# Designing a nanobody against an immunity protein 63 domain

The target is an Actinomycetes protein containing an immunity protein 63 domain, and the sequence used may cover only one domain. The site consists of several strands and their neighbouring loops.

Target sequence: MTTISNDKFIEAVVSAAHRKVIELSEEHIFFNGPDPQVMIHIWRKDGFYFSGTSERSYRPGGEIRANDLTTVKQWLVMELFDHLRLSLHLEDIGIAFRWLSPAPHWSQDLETGELLYEGSSTGIIADISTRAALNLPWFMKHSPERLFEIAHIESTKEVCQALFGMPRVPFAKPTDRQE

Starting nanobody: QVQLQESGGGLVQAGGSLRLSCAASGGTSSIDVMAWFRQAPGKAREFAAGIDTESGSTDYEDSVKGRFTISRDNAKNTMYLQMNSLKPEDTAVYYCAALIVVFKSGIWRTKVYDYWGKGTQVTVSS

Here is the predicted structure of the unmutated complex.
Amino acid sequence: MTTISNDKFIEAVVSAAHRKVIELSEEHIFFNGPDPQVMIHIWRKDGFYFSGTSERSYRPGGEIRANDLTTVKQWLVMELFDHLRLSLHLEDIGIAFRWLSPAPHWSQDLETGELLYEGSSTGIIADISTRAALNLPWFMKHSPERLFEIAHIESTKEVCQALFGMPRVPFAKPTDRQE
Amino acid sequence: QVQLQESGGGLVQAGGSLRLSCAASGGTSSIDVMAWFRQAPGKAREFAAGIDTESGSTDYEDSVKGRFTISRDNAKNTMYLQMNSLKPEDTAVYYCAALIVVFKSGIWRTKVYDYWGKGTQVTVSS
């Protein structure tokens, strides 16, 4: 029986980032992020899967609520992407702490936080003031396993081509973030 | 699944008081924020009051501040809305809402809530 605490993919990604999973329960783990004062959390509550962070508080603030652990795994690889590459002695692609342009066909309902694909509900809630609402859809085009493989590609141009379908990171323009 | 049941609505004269209750049941986990929303006829559902169940922090829409008081009984897993100095403009269906995980932005005035009750009618006569 697979729980969050015994998920082999999550363990592999976190270990590759030179971090150790700490178990609060079978359905709630955390570990130090790239900034060691920030804890990254993955947990399940009432049948939903969550990801988010805390600093000195024991209660994490949510970034993603999803119906499927797959979405949270995609978020995990996205959040650790630059750090994973640096841990492999590869050049990062510079997406840590940066917003990307809105992914084609994706939008967000600002009243509910829900991510929409071609105007239809996906069942995914993203925090409306974090990078996750804009960035995660780009990563959701790929399985978690494929995203982890992409993180190991030496050439940053090839990484961007695989991830985004273009040779460079689609960073947000000022108007994208203001809208 | 969390289930929310409102009670305490009814008909009251302007200047009167009512106390609404919302009992939360089901689910295996705590609720981070509980809130009351209201919907007057022909209008959008709007935030009235909310409470963070861990810190006890509260928030109120400006039109009810000073007249409404939200509180919670942790032992009974029940939230209350004490409504004083009621006005005809307070006439609405009042909905209980629960947010099982508060997000980092801390926004709880919008419709981000995971669970909603069926509502209870409050009618304030002039």

Numbering is sequential along each chain and follows no antibody scheme. The target's strands present Trp43, Lys45, Phe50 and Gly61 to Arg65, and its loops add Asp46, Arg59, Glu111, Thr112 and Asp127. The nanobody reaches them mainly through CDR3, helped by CDR1 and CDR2.

However plausible they look, all structures and binding effects here are computed rather than measured. Each mutant is built from and compared with the reference, the best design so far. Substitutions are always in the nanobody.

## Ser29Phe, Val101Ile, Val102Asp

Problem: Ser29 in CDR1 touches target Lys45. In CDR3, Val101 rests against target Trp43 and Phe50, and Val102 pairs its backbone with target Gly62. What do added bulk and charge do here?

Solution: Predicted binding is greatly reduced, and no reliable pose emerges. Isoleucine may crowd the aromatic patch, or aspartate may disturb the backbone pairing, but the effects cannot be separated.

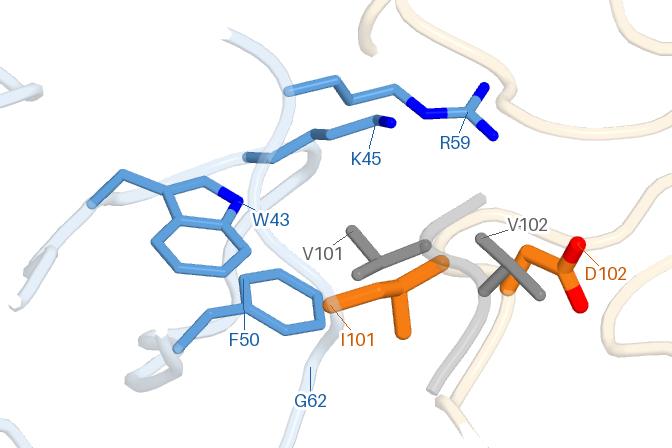
Val101Ile and Val102Asp near target Trp43, Phe50 and Gly62, with old side chains gray, new ones orange and target residues blue. Each close-up shows one of several predicted models, with close polar atoms joined by dashes; only those that persist from model to model count as bonds in the text.

## Ser29Gln, Lys111Ile, Tyr115Pro

Problem: Ser29 touches target Lys45. In CDR3, Lys111 shares a backbone hydrogen bond with target Glu111, and Tyr115 hydrogen-bonds to target Asp46. How does this mutant fare?

Solution: The calculation strongly disfavors it and cannot place it with confidence. Proline lacks tyrosine's hydroxyl and constrains the backbone, which may unsettle the base of CDR3.

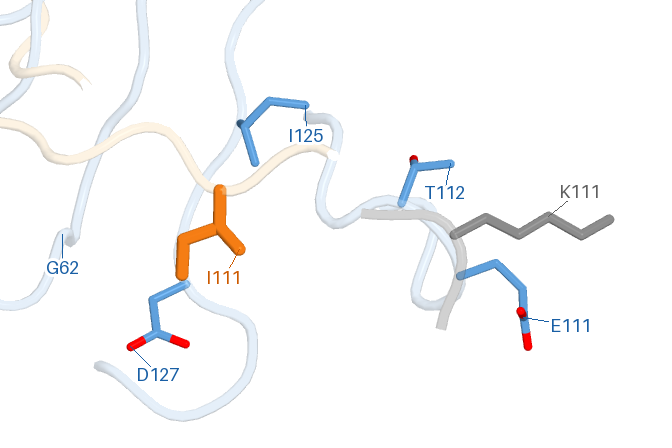
Lys111Ile near target Glu111 and Thr112, with the mutant laid onto the earlier pose.

## Ser105Leu, Lys111Pro, Val112Pro

Problem: In CDR3, Ser105 hydrogen-bonds to target Asp127 through both backbone and side chain, Lys111 bonds to the backbone of target Glu111, and Val112 touches target Thr112. What follows from a leucine and consecutive prolines?

Solution: They are predicted to destabilize the complex severely. Leu105 touches target Ser129 but holds Asp127 only through its backbone. Pro111 has no lasting contact, Pro112 meets target Ile125, and Lys104 loses its pairing with target Gly62. The new packing probably cannot repay the lost hydrogen bonds.

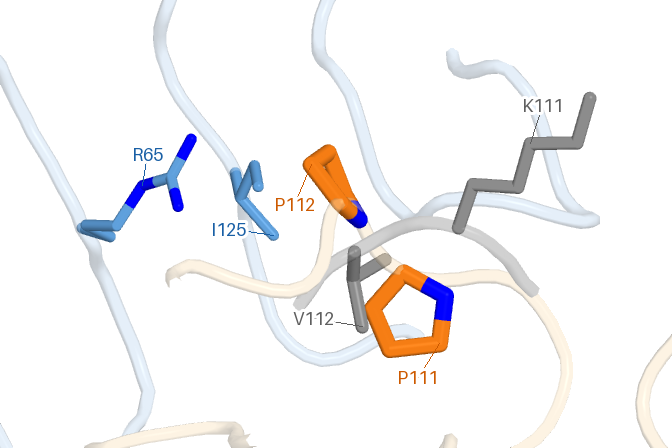
Val112Pro and Lys111Pro with target Arg65 and Ile125, the old binder laid onto the new pose.

## Ser29Asn, Phe103Thr, Lys104Ser

Problem: Ser29 touches target Lys45. In CDR3, Phe103 lies against target Gly62, Glu63 and Ile125 to Asp127, while Lys104 forms a salt bridge with target Glu63 and hydrogen bonds nearby. How do small polar residues compare?

Solution: This mutant is expected to be a much weaker binder, with no dependable pose. Threonine cannot cover the surface that a phenyl ring does, and serine cannot form the salt bridge. Either could contribute.

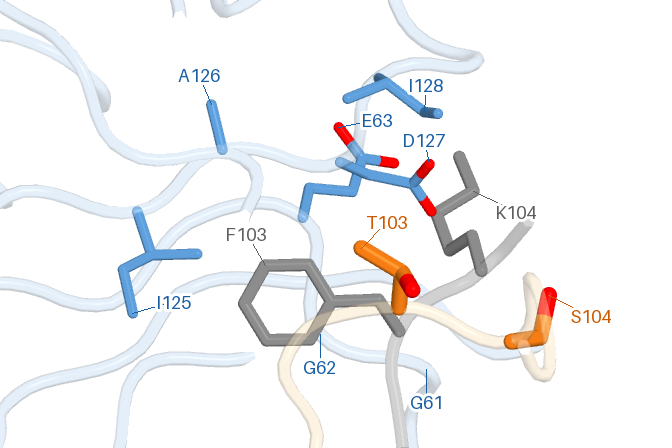
Phe103Thr and Lys104Ser beside target Gly62, Glu63, Ile125 and Asp127.

## Ser55Asp, Trp108Lys, Thr110Asp

Problem: Ser55 in CDR2 and Trp108 in CDR3 make no lasting target contact. Thr110 in CDR3 touches target Glu111 and hydrogen-bonds to its backbone. What happens when all become charged?

Solution: The modelled interface improves, and this mutant becomes the reference. None of the new residues holds a steady contact. Instead, Arg109 gains hydrogen bonds to the backbone of target Leu110 and Glu111, and Phe103 reaches target Phe50, while Ile100 leaves Phe50 and Ile107 leaves target Ile128. The benefit may come indirectly, from CDR3 settling differently.

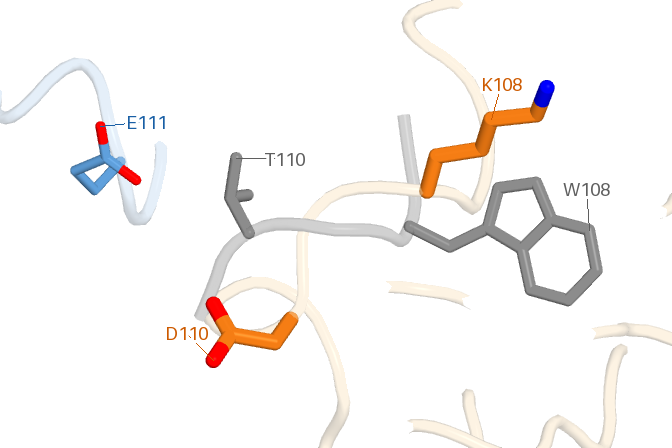
Thr110Asp and Trp108Lys, shown with target Glu111.

## Glu54Tyr, Gly106Leu

Problem: Glu54 in CDR2 forms a salt bridge with target Arg59, and Gly106 in CDR3 has no steady partner. What do larger, uncharged side chains do?

Solution: The pair is predicted to stabilize the complex, and this mutant becomes the reference. Tyr54 lies against target Ser57 and Arg59, and Leu106 against target Gly113 and Ile128. Ser105 gains a hydrogen bond to the Ile128 backbone. The added packing plausibly outweighs the loss of salt bridges at position 54 and between Lys104 and target Glu63, though neither substitution is tested alone.

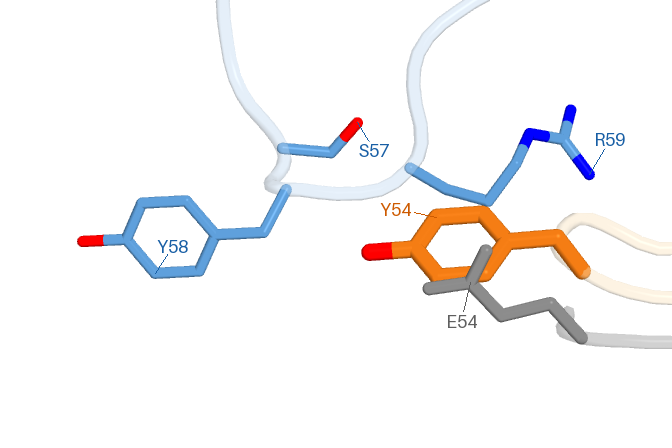
Glu54Tyr beside target Ser57, Tyr58 and Arg59.

## Asp32Tyr, Val101Leu

Problem: Asp32 in CDR1 forms a salt bridge with target Arg59, and Val101 contacts target Trp43 and Phe50. What is the effect of enlarging both?

Solution: Predicted binding falls sharply, and the pose becomes uncertain. Arg59 may need an acidic partner at position 32, or leucine may fit the aromatic patch poorly.

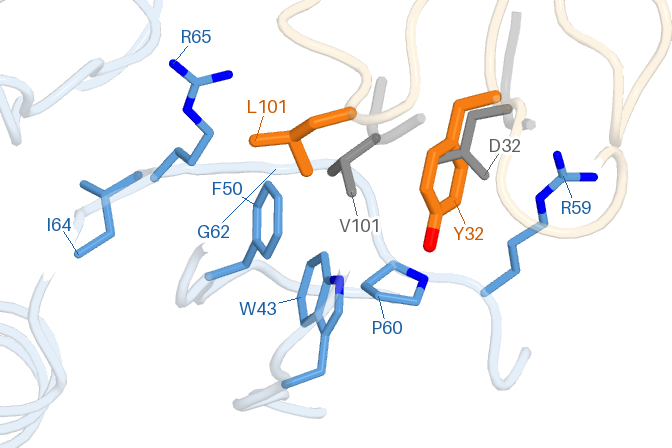
Val101Leu and Asp32Tyr with target Trp43, Phe50 and Arg59.

## Asp52Glu, Tyr54Arg, Phe103Ser

Problem: In CDR2, Asp52 forms a salt bridge with target Arg59, and Tyr54 touches the same arginine. Phe103 now nestles among target Phe50, Gly62 to Arg65, Ile125 and Asp127. How does this combination compare?

Solution: It is heavily disfavored by the calculation, which finds no convincing pose. Serine would leave the phenylalanine's space largely empty, and Arg54 could repel target Arg59. The conservative Asp52Glu cannot be judged alongside them.

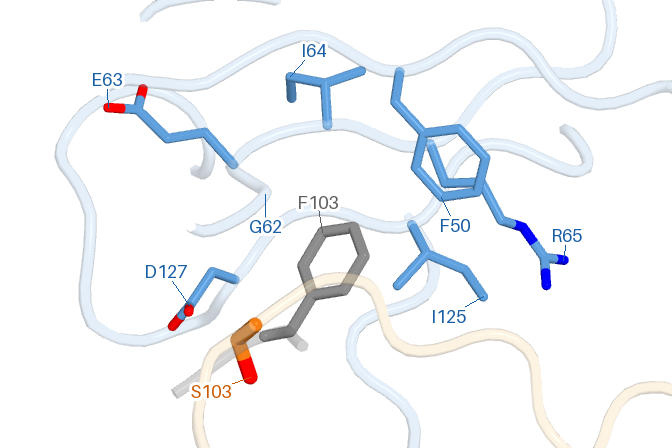
Phe103Ser among target Phe50, Glu63, Ile64, Arg65 and Ile125.

## Ile100His, Ser105Arg

Problem: Ile100 in CDR3 touches target Lys45 and Asp46, and its backbone bonds to Lys45. Ser105 hydrogen-bonds to target Asp127 and Ile128. What do histidine and arginine bring?

Solution: A far weaker binder is expected, and its placement is unreliable. Arginine could in principle pair with Asp127, but serine's short reach may suit this spot better, as the earlier leucine also suggests. Histidine may disrupt packing too.

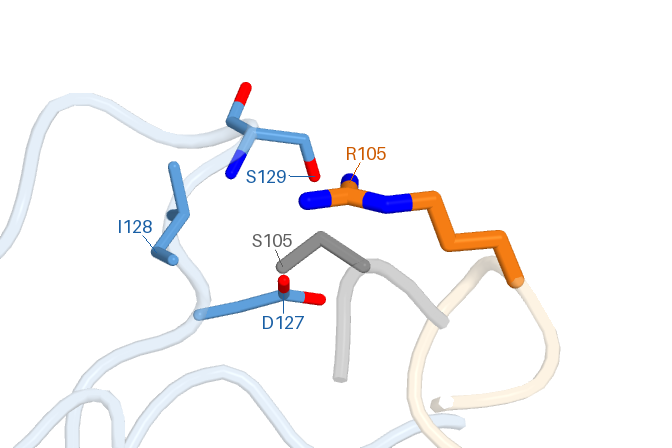
Ser105Arg near target Asp127, Ile128 and Ser129, with the mutant laid onto the earlier pose.

## Tyr54Phe, Ile100Thr

Problem: Tyr54 touches target Ser57 and Arg59, and Ile100 touches target Lys45 and Asp46. What happens when one loses its hydroxyl and the other becomes smaller and polar?

Solution: The modelled interface deteriorates. Phe54 keeps the same partners, but Thr100 retains only the backbone bond to Lys45. Ser29 also stops packing against Lys45, and Tyr115 loses its bond to Asp46. This points toward position 100, without proving it.

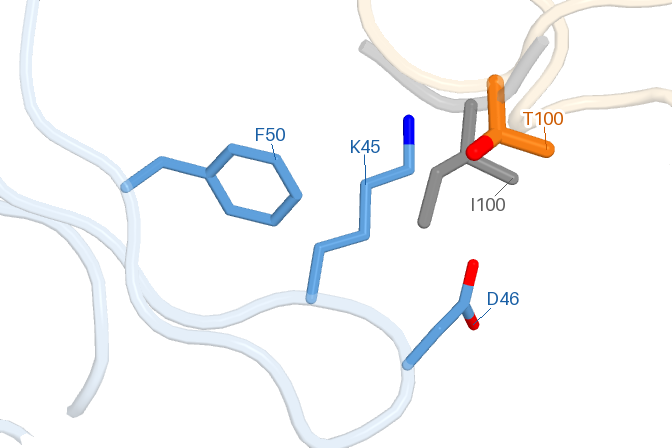
Ile100Thr near target Lys45, Asp46 and Phe50.

## Tyr54Gly, Leu106Gly, Val112Gly

Problem: Tyr54 contacts target Ser57 and Arg59, Leu106 contacts target Gly113 and Ile128, and Val112 only grazes target Thr112 and Ile125. What does glycine do at these positions?

Solution: It is predicted to destabilize the complex greatly. Gly54 and Gly112 merely brush the target, and Gly106 has no steady contact. Ser105 releases target Ile128, and Arg109 releases target Leu110 and Glu111. Lost packing and looser loops probably outweigh the restored salt bridge from Lys104 to target Glu63.

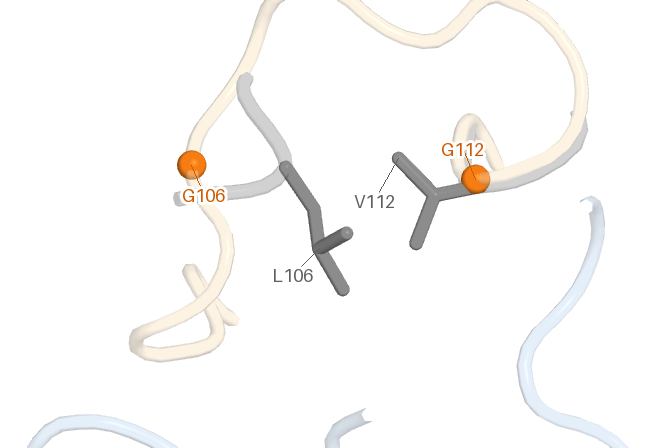
Leu106Gly and Val112Gly, with the old binder laid onto the new pose and no target residue close enough to draw.

## Val102Glu, Lys104Gly

Problem: Val102 pairs with the backbone of target Gly62, and Lys104 now bonds to target Asp127 through its backbone. How much do their side chains matter?

Solution: Predicted binding is much reduced. Glu102 keeps the pairing and even adds a salt bridge with target Arg59, but Gly104 hardly reaches Asp127. Ser105 loses hydrogen bonds to target Asp127 and Ile128, and Leu106 leaves target Gly113. Glycine may loosen this whole stretch of CDR3.

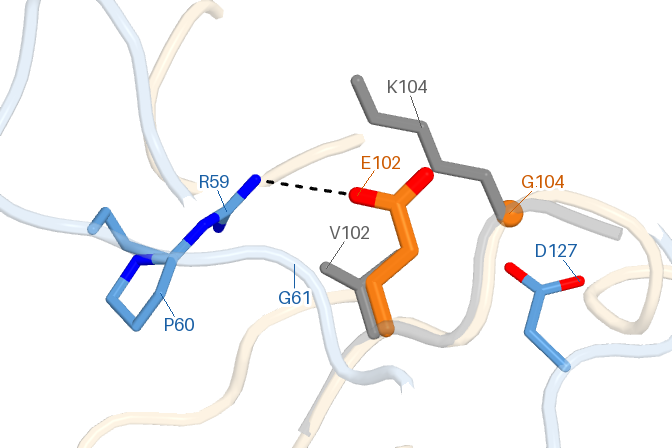
Val102Glu and Lys104Gly with target Arg59, Gly61 and Asp127.

## Asp32Lys, Tyr54Val, Tyr115Arg

Problem: Asp32 and Tyr54 both engage target Arg59, and Tyr115 hydrogen-bonds to target Asp46. What results from a more positive, less aromatic surface?

Solution: The calculation strongly disfavors this mutant and yields no trustworthy pose. Lys32 would replace attraction to Arg59 with repulsion, a likely cost on top of losing both rings.

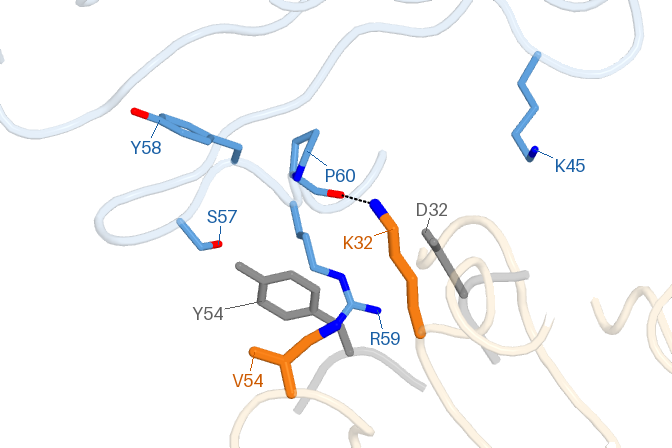
Asp32Lys and Tyr54Val near target Lys45, Ser57 and Arg59.

## Tyr54Glu, Lys108Leu

Problem: Tyr54 lies against target Ser57 and Arg59, while Lys108 has no lasting contact. How does the original glutamate fare alongside a leucine at 108?

Solution: The mutant is expected to be a weaker binder. Glu54 regains its salt bridge with Arg59 and hydrogen-bonds to Ser57, while Leu108 finds no partner. The contacts alone do not explain the decline. A ring may suit position 54 better, or a polar residue position 108.

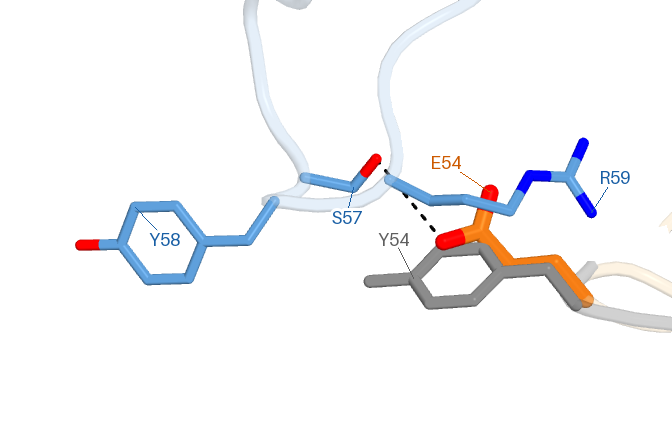
Tyr54Glu beside target Ser57, Tyr58 and Arg59.

## Tyr54Trp, Val101Trp

Problem: Tyr54 contacts target Ser57 and Arg59, and Val101 contacts target Trp43 and Phe50. What does tryptophan do at both positions?

Solution: The modelled interface deteriorates badly, leaving no well-defined pose. If isoleucine and leucine are already awkward at 101, tryptophan is probably too large, though Trp54 may share the blame.

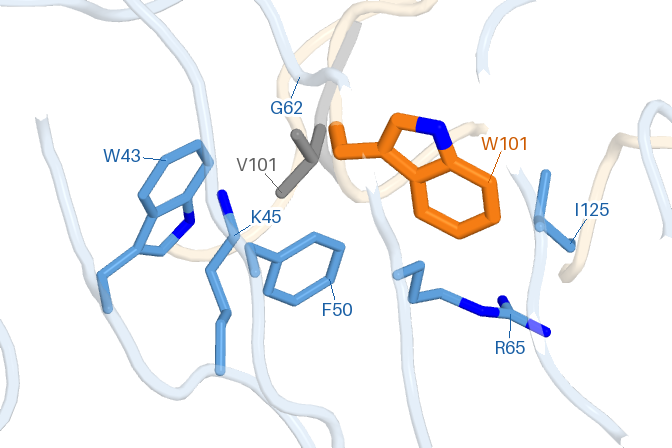
Val101Trp near target Trp43, Lys45 and Phe50.

## Tyr54Ile, Val101Pro, Phe103Trp

Problem: Tyr54 meets target Arg59, Val101 meets target Trp43 and Phe50, and Phe103 sits between target Phe50, Ile64 and Ile125. Does their shape matter if the replacements are largely nonpolar?

Solution: A large loss of binding is predicted, and the pose is again unresolved. Proline may distort the backbone beside the pairing with target Gly62, and tryptophan may overfill the phenylalanine's space.

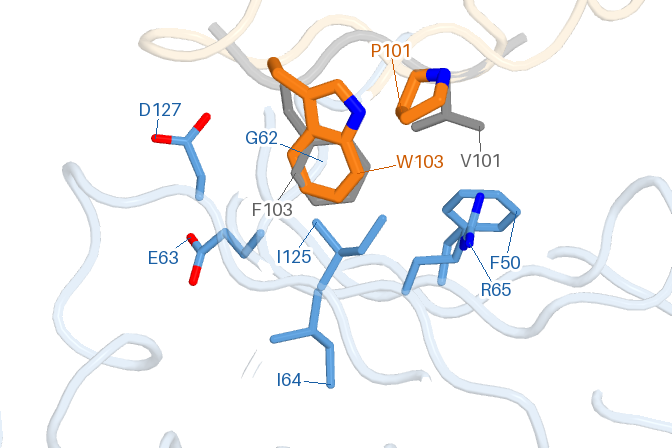
Phe103Trp and Val101Pro among target Phe50, Gly62, Ile64 and Ile125.

## What the predictions favor

The best design carries Glu54Tyr, Ser55Asp, Gly106Leu, Trp108Lys and Thr110Asp. Its interface is confidently modelled, and it is expected to bind much more strongly than the starting nanobody.

Final sequence: QVQLQESGGGLVQAGGSLRLSCAASGGTSSIDVMAWFRQAPGKAREFAAGIDTYDGSTDYEDSVKGRFTISRDNAKNTMYLQMNSLKPEDTAVYYCAALIVVFKSLIKRDKVYDYWGKGTQVTVSS

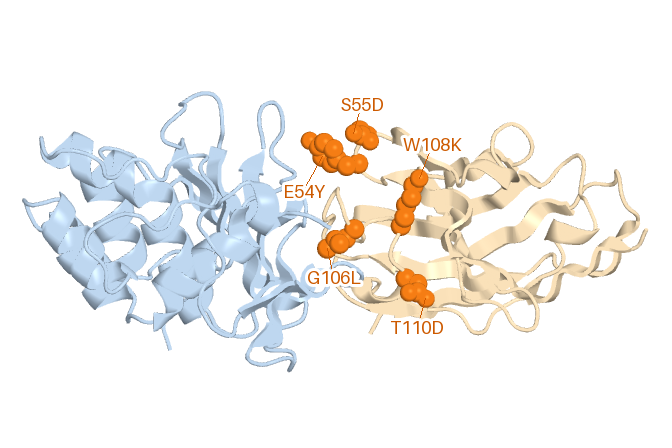
The final complex, with the target pale blue, the binder pale orange and side chains that differ from the start as orange spheres.

Every mutant combines substitutions, so preferences at single positions are inferences. The predictions favor keeping the CDR3 core: nonpolar Ile100 against target Lys45 and Asp46, compact Val101 against target Trp43 and Phe50, Val102 paired with target Gly62, and Phe103 filling the space by target Ile64 and Ile125. Next, Lys104 and the small, polar Ser105 hold target Asp127, and hydrophobic Leu106 covers target Ile128.

Around this core, they favor acidic Asp32 and Asp52 and aromatic Tyr54 at target Arg59, with Tyr115 bonded to target Asp46. Charged residues are accommodated at binder positions 55, 108 and 110, which make no steady contact.

The calculations argue against extra bulk at 101 or 105, resizing Phe103, positive charge facing target Arg59, and new prolines or glycines in CDR3. An added salt bridge is not enough to improve predicted binding when packing or backbone hydrogen bonds are lost with it.